Nanobody mutations against an ankyrin repeat protein from Peronosporaceae

The target is an ankyrin repeat domain-containing protein from Peronosporaceae, possibly one domain of it: MKKGDVSWRSKQRAFLDAAADGNLAAVDTWLEGRDDGKGDVNATMGEGWTALQYAVAHARLAIVQRLLQESAIDLNATTM

The starting nanobody, numbered sequentially rather than by an antibody scheme: EVQLVESGGGLVQAGGSLRLSCVASGIITDSNILAWYRQPPGNERDWVATIMRGSIAYADSVKGRFTVSRDNAKNTLYLQMNSLEPEDTATYYCWDVLLNIWGQGTLVTVSS

Modelled complex:
């Protein structure tokens, strides 16, 4: 499955929902990748928030800590 | 050891304003991720706002009424609260996300 496909966008949505909901396993699945490559830790849906921003807004400490392990994490992300 | 201390809470009439402060015992910079939360009486903590390196996000319920700022020289995060409503009554907390430390909270009571 290629990045940019409709199915990939559904996985991006699931990743962001997992960050908001505190679902560490789903966050790990996105970050570690499967047969279609690793997910972008900084992924957003259009004008929306990153996973880190959702995790902070929902006080998901385990998710925050997991996301901060990623060297590519963008701490300067702009939000609406 | 870093500590956060909130202050500025109190009793205010609906439509009024308050400015809360969160003072850190250590140095805070633009690299810190800082947030305001509030806990209404008998309820869970609700997110209010987050500031990350010049980027600020607000909960929909406070957008346009509350403003976050920081003064790095004073190691202080501010929450300016305008047009206060009784529903804003809560204990307000600051959270340093990277250090995973919370303040003790400051109580805001908005009377009708």
């Amino acid at each position: 499955m290629k990045k940019g496909d409709v199915s990939w966008r559904s996985k991006q949505r699931a990743f962001l929902d997992a960050a908001a909901d505190g679902n560490l396993a789903a966050v790990d699945t996105w970050l570690e990748g499967r047969d279609d490559g690793k997910g972008d830790v900084n992924a957003t849906m259009g004008e929306g928030w990153t996973a880190l921003q959702y995790a902070v807004a929902h006080a998901r400490l385990a998710i925050v800590q997991r996301l901060l392990q990623e060297s590519a994490i963008d701490l300067n992300a702009t939000t609406m | 050891e870093v500590q956060l201390v909130e202050s500025g809470g109190g009793l205010v009439q609906a439509g009024g304003s308050l400015r809360l402060s969160c003072v850190a015992s250590g140095i805070i910079t633009d690299s810190n991720i800082l947030a305001w939360y509030r806990q209404p009486p008998g309820n869970e903590r609700d997110w209010v706002a987050t500031i990350m390196r010049g980027s600020i996000a607000y909960a929909d319920s406070v957008k346009g009424r509350f403003t976050v700022s920081r003064d790095n020289a004073k190691n202080t995060l501010y929450l300016q609260m305008n047009s206060l409503e009784p529903e804003d009554t809560a204990t307000y907390y600051c959270w340093d996300v990277l250090l995973n430390i919370w303040g003790q909270g400051t109580l805001v009571t908005v009377s009708s």

All structures and effects described here are computed predictions of the binding interface, not measurements.

Mutant 1. T50→K gives a predicted loss against the starting nanobody, which is the template until a mutant improves on it. This CDR2 threonine rests against V56 on a target helix, and with lysine the complex can no longer be modelled reliably. A long, charged side chain probably fits poorly beside that nonpolar valine.

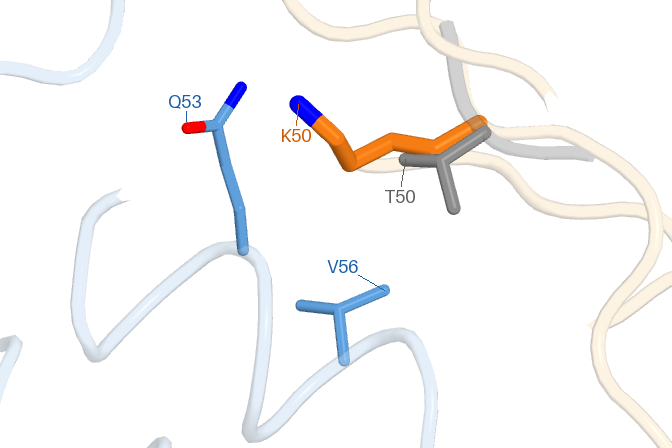
T50→K near target Q53 and V56, with the old side chain in gray, the new one in orange and target residues in blue. Throughout, dashed lines are the polar contacts of just the one model drawn; the text counts only contacts that most of the models share.

Mutant 2. I56→T, in CDR2, leaves the prediction essentially unchanged. Both residues hydrogen-bond to target T79 through their backbone, which may explain the indifference to the side chain. Small shifts elsewhere seem to cancel: binder I33 gains contact with target V56, for example, while binder W95 loses it. The mutation is not kept.

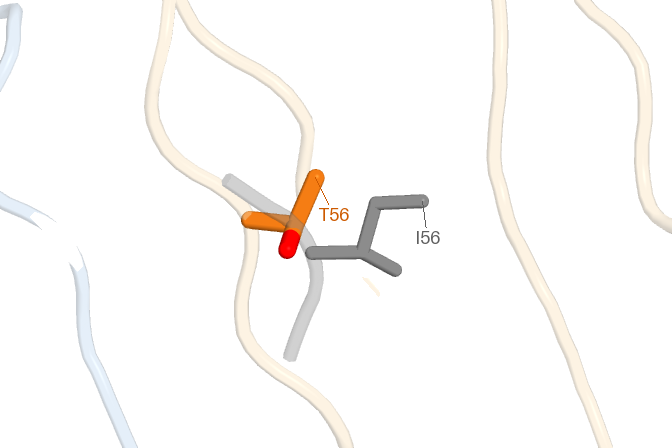
I56→T, with no target residue close enough to be drawn.

Mutant 3. R53→W/N100→R comes out as a predicted loss. In the template, CDR2 residue R53 hydrogen-bonds to N76 in a target loop, and CDR3 residue N100 lies against target L61. The mutant has no dependable placement on the target. Extra bulk at 53 or a charge beside the leucine could be responsible.

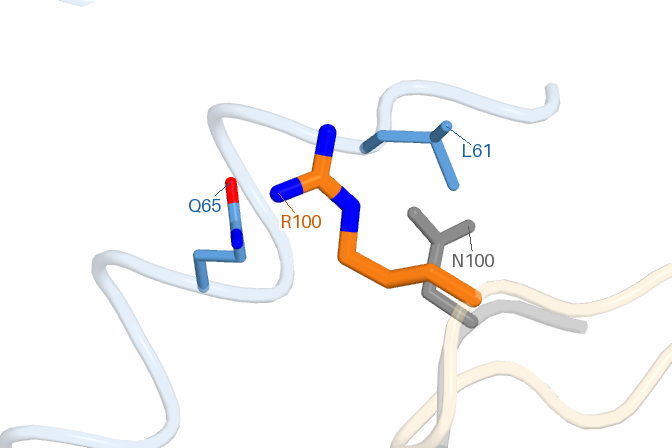
N100→R beside target L61 and Q65.

Mutant 4. For R53→Y/N100→Y the prediction is a loss, and the binding geometry is uncertain. Tyrosine could in principle hydrogen-bond to target N76 or cover target L61, but a rigid ring cannot adjust as arginine does and needs more room than asparagine. The two effects cannot be separated.

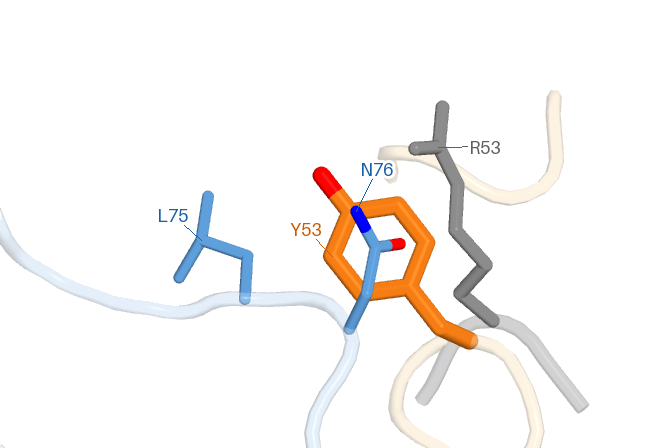
R53→Y beside target L75 and N76.

Mutant 5. T50→D/N100→F brings a predicted loss, with no trustworthy model of the complex. Aspartate would put a charge against target V56, as lysine did, and burying a charge without a partner is costly. Phenylalanine is a reasonable chemical match for target L61, but its own effect is hidden in the pair.

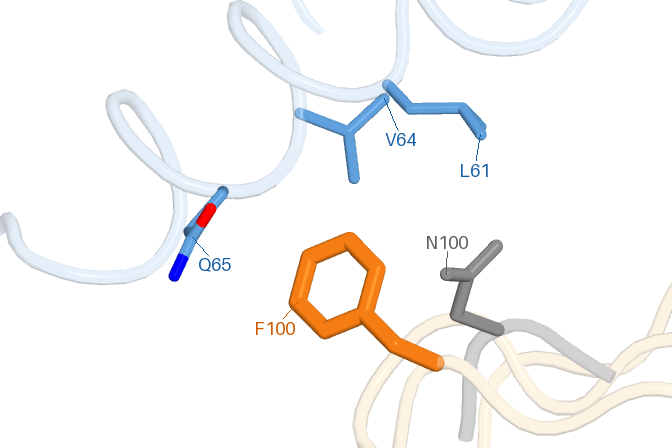
N100→F near target L61, V64 and Q65.

Mutant 6. M52→V/S55→V, both in CDR2, produces a predicted loss. The template's M52 lies against target Q53, while its S55 hydrogen-bonds to the backbone of target A77 and T79. Valine has neither the reach of methionine nor the hydroxyl of serine, and either lack might explain why the mutant finds no convincing position.

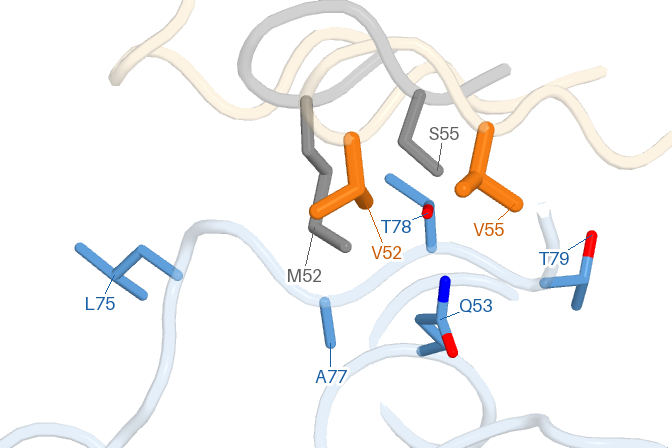
S55→V and M52→V among target Q53, L75, A77, T78 and T79.

Mutant 7. S31→T/G54→S yields a predicted gain and becomes the template. Position 31, in CDR1, has no consistent target contact before or after. At 54, in CDR2, serine adds a hydrogen bond to target N76 that glycine did not make. Nearby, binder R53 now meets target L75, and binder S55 hydrogen-bonds to target Q53 and touches A77. The new contacts cluster in CDR2, though neither mutation is tested alone.

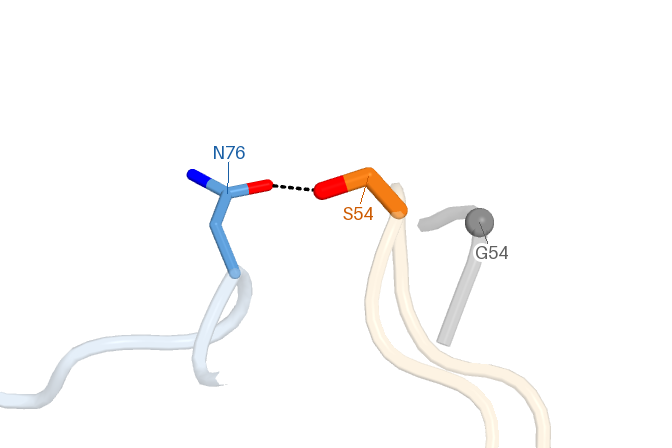
G54→S beside target N76.

Mutant 8. R53→G is a predicted gain and is carried forward. The arginine lay against target L75 and N76, which glycine only grazes. Binder S54 acquires a backbone hydrogen bond to N76, while binder S55 gives up its packing against target A77. Glycine may let CDR2 settle closer to the target loop, so that backbone pairing outweighs the missing side chain.

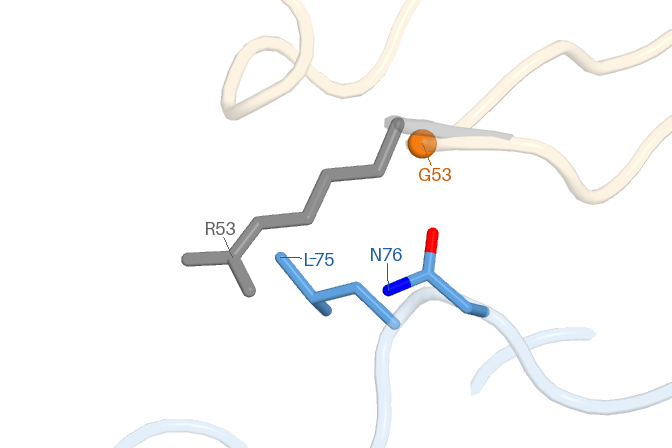
R53→G beside target L75 and N76.

Mutant 9. A35→I/S55→T causes a large predicted loss, and the bound arrangement becomes unreliable. Binder A35, in CDR1, is just within reach of target V56, so isoleucine may crowd it. Binder S55 hydrogen-bonds to target Q53 and the backbone of A77. Threonine keeps the hydroxyl but adds a methyl group that may not fit, and either mutation could account for the result.

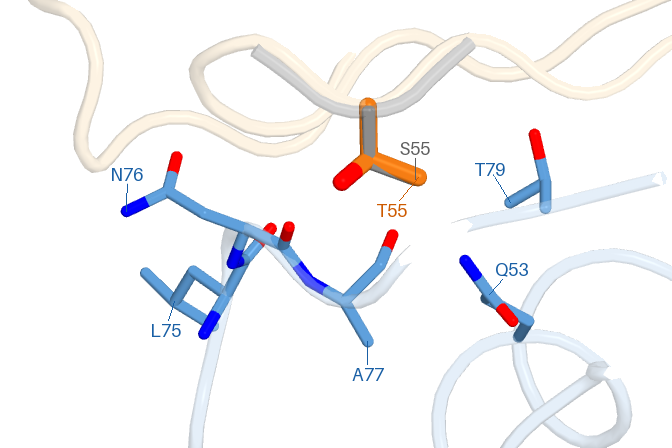
S55→T laid onto the template's pose, with target Q53, L75, N76, A77 and T79.

Mutant 10. With S54→Y/I56→L there is a predicted gain, and both mutations enter the template. Tyrosine keeps the backbone hydrogen bond to target N76 and trades serine's side-chain bond for packing against that residue. Leucine keeps the backbone bond to target T79. A ring covering the asparagine is a plausible source of the gain, but leucine may contribute too.

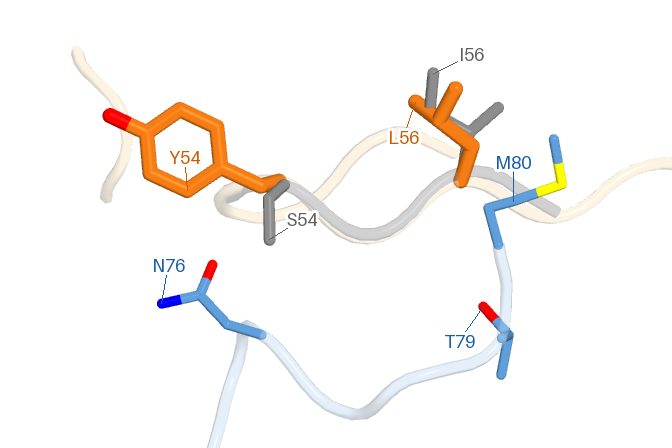
S54→Y and I56→L near target N76, T79 and M80.

Mutant 11. Y54→W makes no appreciable difference to the prediction. Tryptophan lies against target N76 and makes the same backbone hydrogen bond as tyrosine. Either ring appears to serve, with nothing gained from the larger one, so Y54 stays.

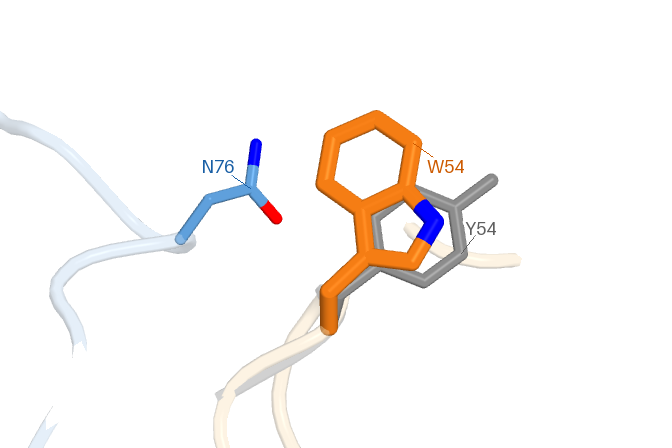
Y54→W beside target N76.

Mutant 12. A large predicted loss follows Y54→V/S55→L, and the complex cannot be placed with any certainty. Valine removes the ring from target N76, and leucine cannot make serine's hydrogen bonds to target Q53 and A77. Every replacement of binder S55 has accompanied a loss, which suggests a need for a small polar residue, although each came with a second mutation.

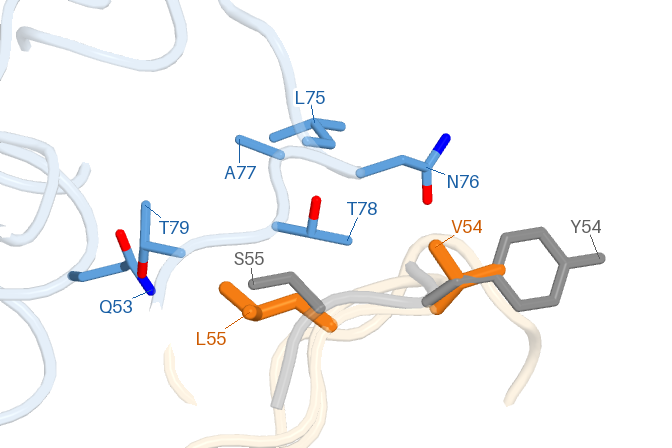
S55→L and Y54→V among target Q53, L75, N76, A77, T78 and T79.

Mutant 13. L98→Y, in CDR3, is predicted to be neutral. Tyrosine takes over leucine's contact with L68 on a target helix, while the backbone bond from binder L56 to target T79 disappears. This nonpolar spot seems to accept an aliphatic or an aromatic partner. The template retains L98.

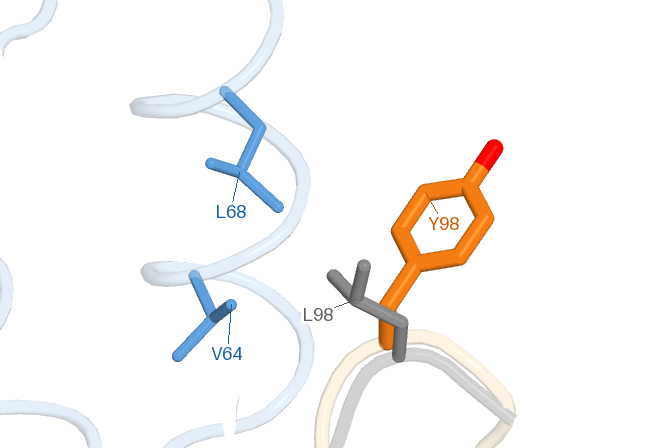
L98→Y near target V64 and L68.

Mutant 14. T50→L results in a large predicted loss. Leucine keeps threonine's contact with target V56 and also reaches target Q53, so the contacts alone do not explain the outcome. Since lysine also fails here, and leucine carries no charge, limited space is a reasonable inference. A nonpolar neighbor does not guarantee that a larger nonpolar residue will help.

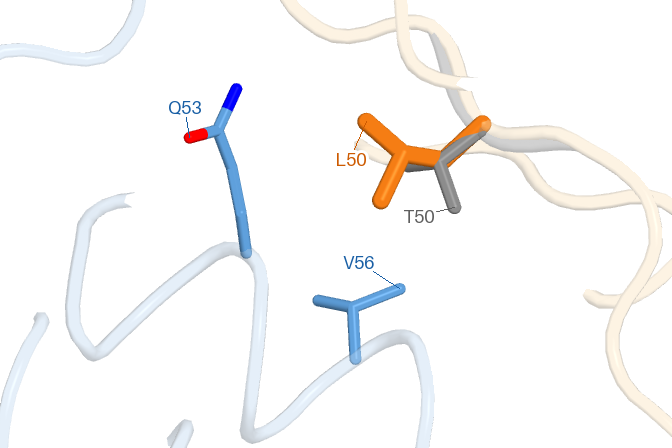
T50→L near target Q53 and V56.

Mutant 15. A57→K, in CDR2, gives a predicted gain and joins the template. Alanine touches only target W49, whereas lysine lies against both W49 and target Q53. Its hydrocarbon stem suits an aromatic ring, and target E47 is near enough that charge may help, although no salt bridge is seen. The gain comes despite lost hydrogen bonds from binder Y54, S55 and L56 to target N76, A77 and T79, respectively.

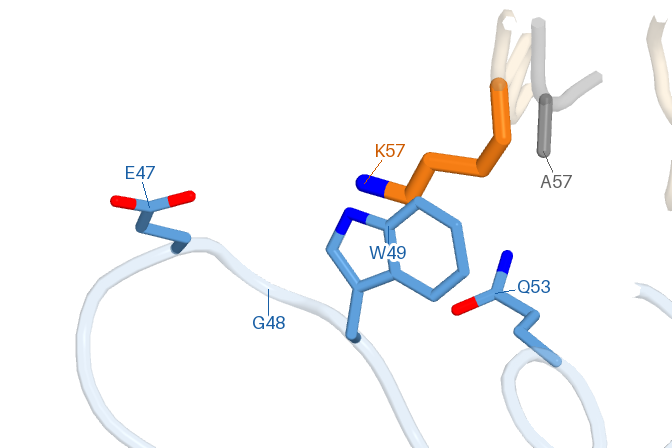
A57→K among target E47, G48, W49 and Q53.

Mutant 16. G53→L/Y54→R leads to a large predicted loss. Leucine presses against target N76, which glycine only brushed. Arginine makes just glancing contact with target N76 and T78, but the template's tyrosine also has little contact with N76 by this stage. Restoring a side chain at 53 may undo the benefit of glycine, though the arginine could share the blame.

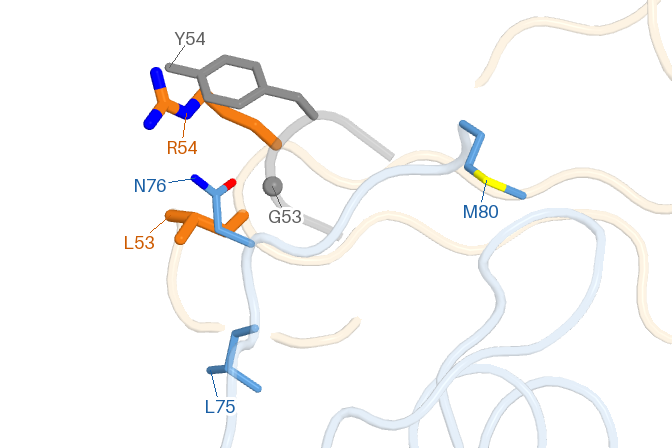
G53→L and Y54→R near target L75, N76 and M80.

Mutant 17. I33→V, in CDR1, produces a predicted gain and becomes the template. Isoleucine sits against target L52, while the shorter valine only skims target L52, V56 and L75. At the same time, binder G53 forms a backbone-to-backbone hydrogen bond with target L75. Removing a methyl group probably makes room for the two backbones to approach.

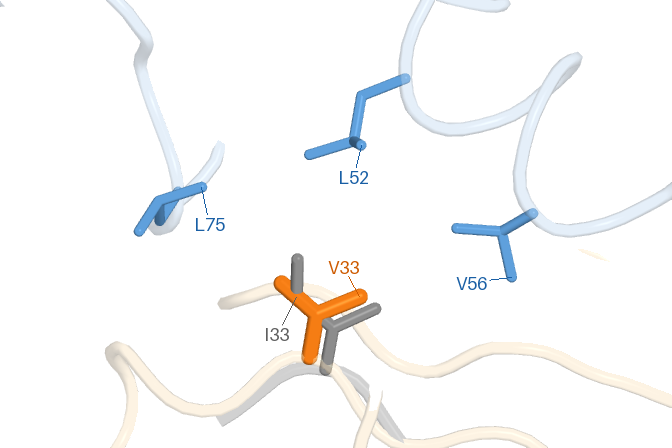
I33→V among target L52, V56 and L75.

Mutant 18. T31→D/V33→I ends in a predicted loss. Aspartate, like threonine, sits at the fringe of target L75 and N76. Isoleucine regains its contact with target L52, and the backbone bond between binder G53 and target L75 disappears. This mirrors the previous mutant and supports the steric reading, although a cost from aspartate is not excluded.

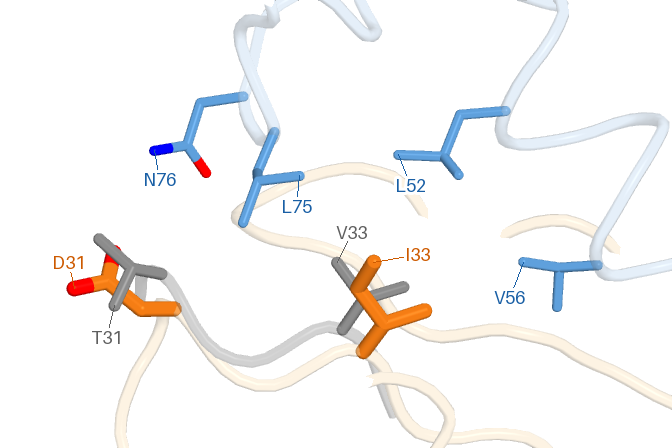
V33→I and T31→D near target L52, V56, L75 and N76.

The best design is mutant 17, a large predicted gain over the start, with a confidently modelled interface. It carries S31→T/I33→V/R53→G/G54→Y/I56→L/A57→K: EVQLVESGGGLVQAGGSLRLSCVASGIITDTNVLAWYRQPPGNERDWVATIMGYSLKYADSVKGRFTVSRDNAKNTLYLQMNSLEPEDTATYYCWDVLLNIWGQGTLVTVSS

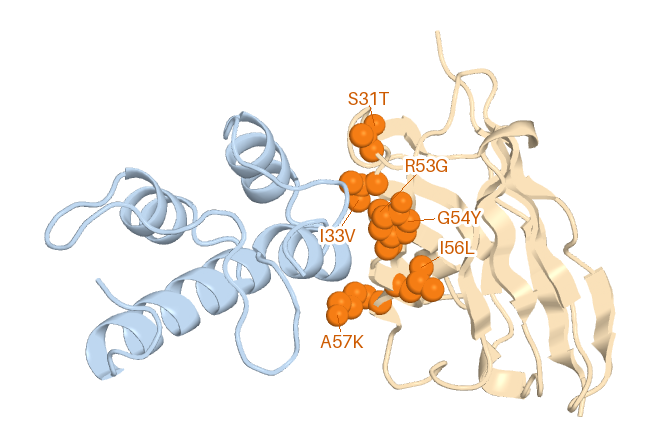
The final complex, with the target in pale blue, the binder in pale orange and side chains that differ from the start as orange spheres.

Against this target, the predictions favor a largely nonpolar face centered on target V56, with well-placed hydrogen bonds around it. Framework Y37 bonds to the backbone of target V56, A57 and A59, and framework W47 covers target W49 and A57. In CDR3, W95 meets target V56 and A59, V97 meets V56 and V64, L98 meets L68 and L75, and N100 meets L61. Y37, W47, W95 and V97 are never mutated, so their importance is inferred from contacts alone.

Close to the target's L52, V56 and L75, the predictions favor small binder residues: valine at 33, threonine at 50 and glycine at 53, whose backbone pairs with L75. Binder M52 supplies a flexible nonpolar contact across target L52, Q53 and L75, and binder S55 offers a hydroxyl to Q53. Length pays at binder position 57, where lysine lies along target W49 and, in the final model, hydrogen-bonds to the backbone of target G48. There is latitude at binder 54 (tyrosine or tryptophan), 56 (isoleucine, threonine or leucine) and 98 (leucine or tyrosine).

The clearest thing the predictions disfavor is a longer side chain at binder position 50, charged or not. Bulk at 35, 53 or 100 and replacement of M52 or S55 also accompany predicted losses, but only in paired mutations, so those warnings are less certain. Around target L75, leaving room for backbone hydrogen bonds appears more useful than adding side-chain contact.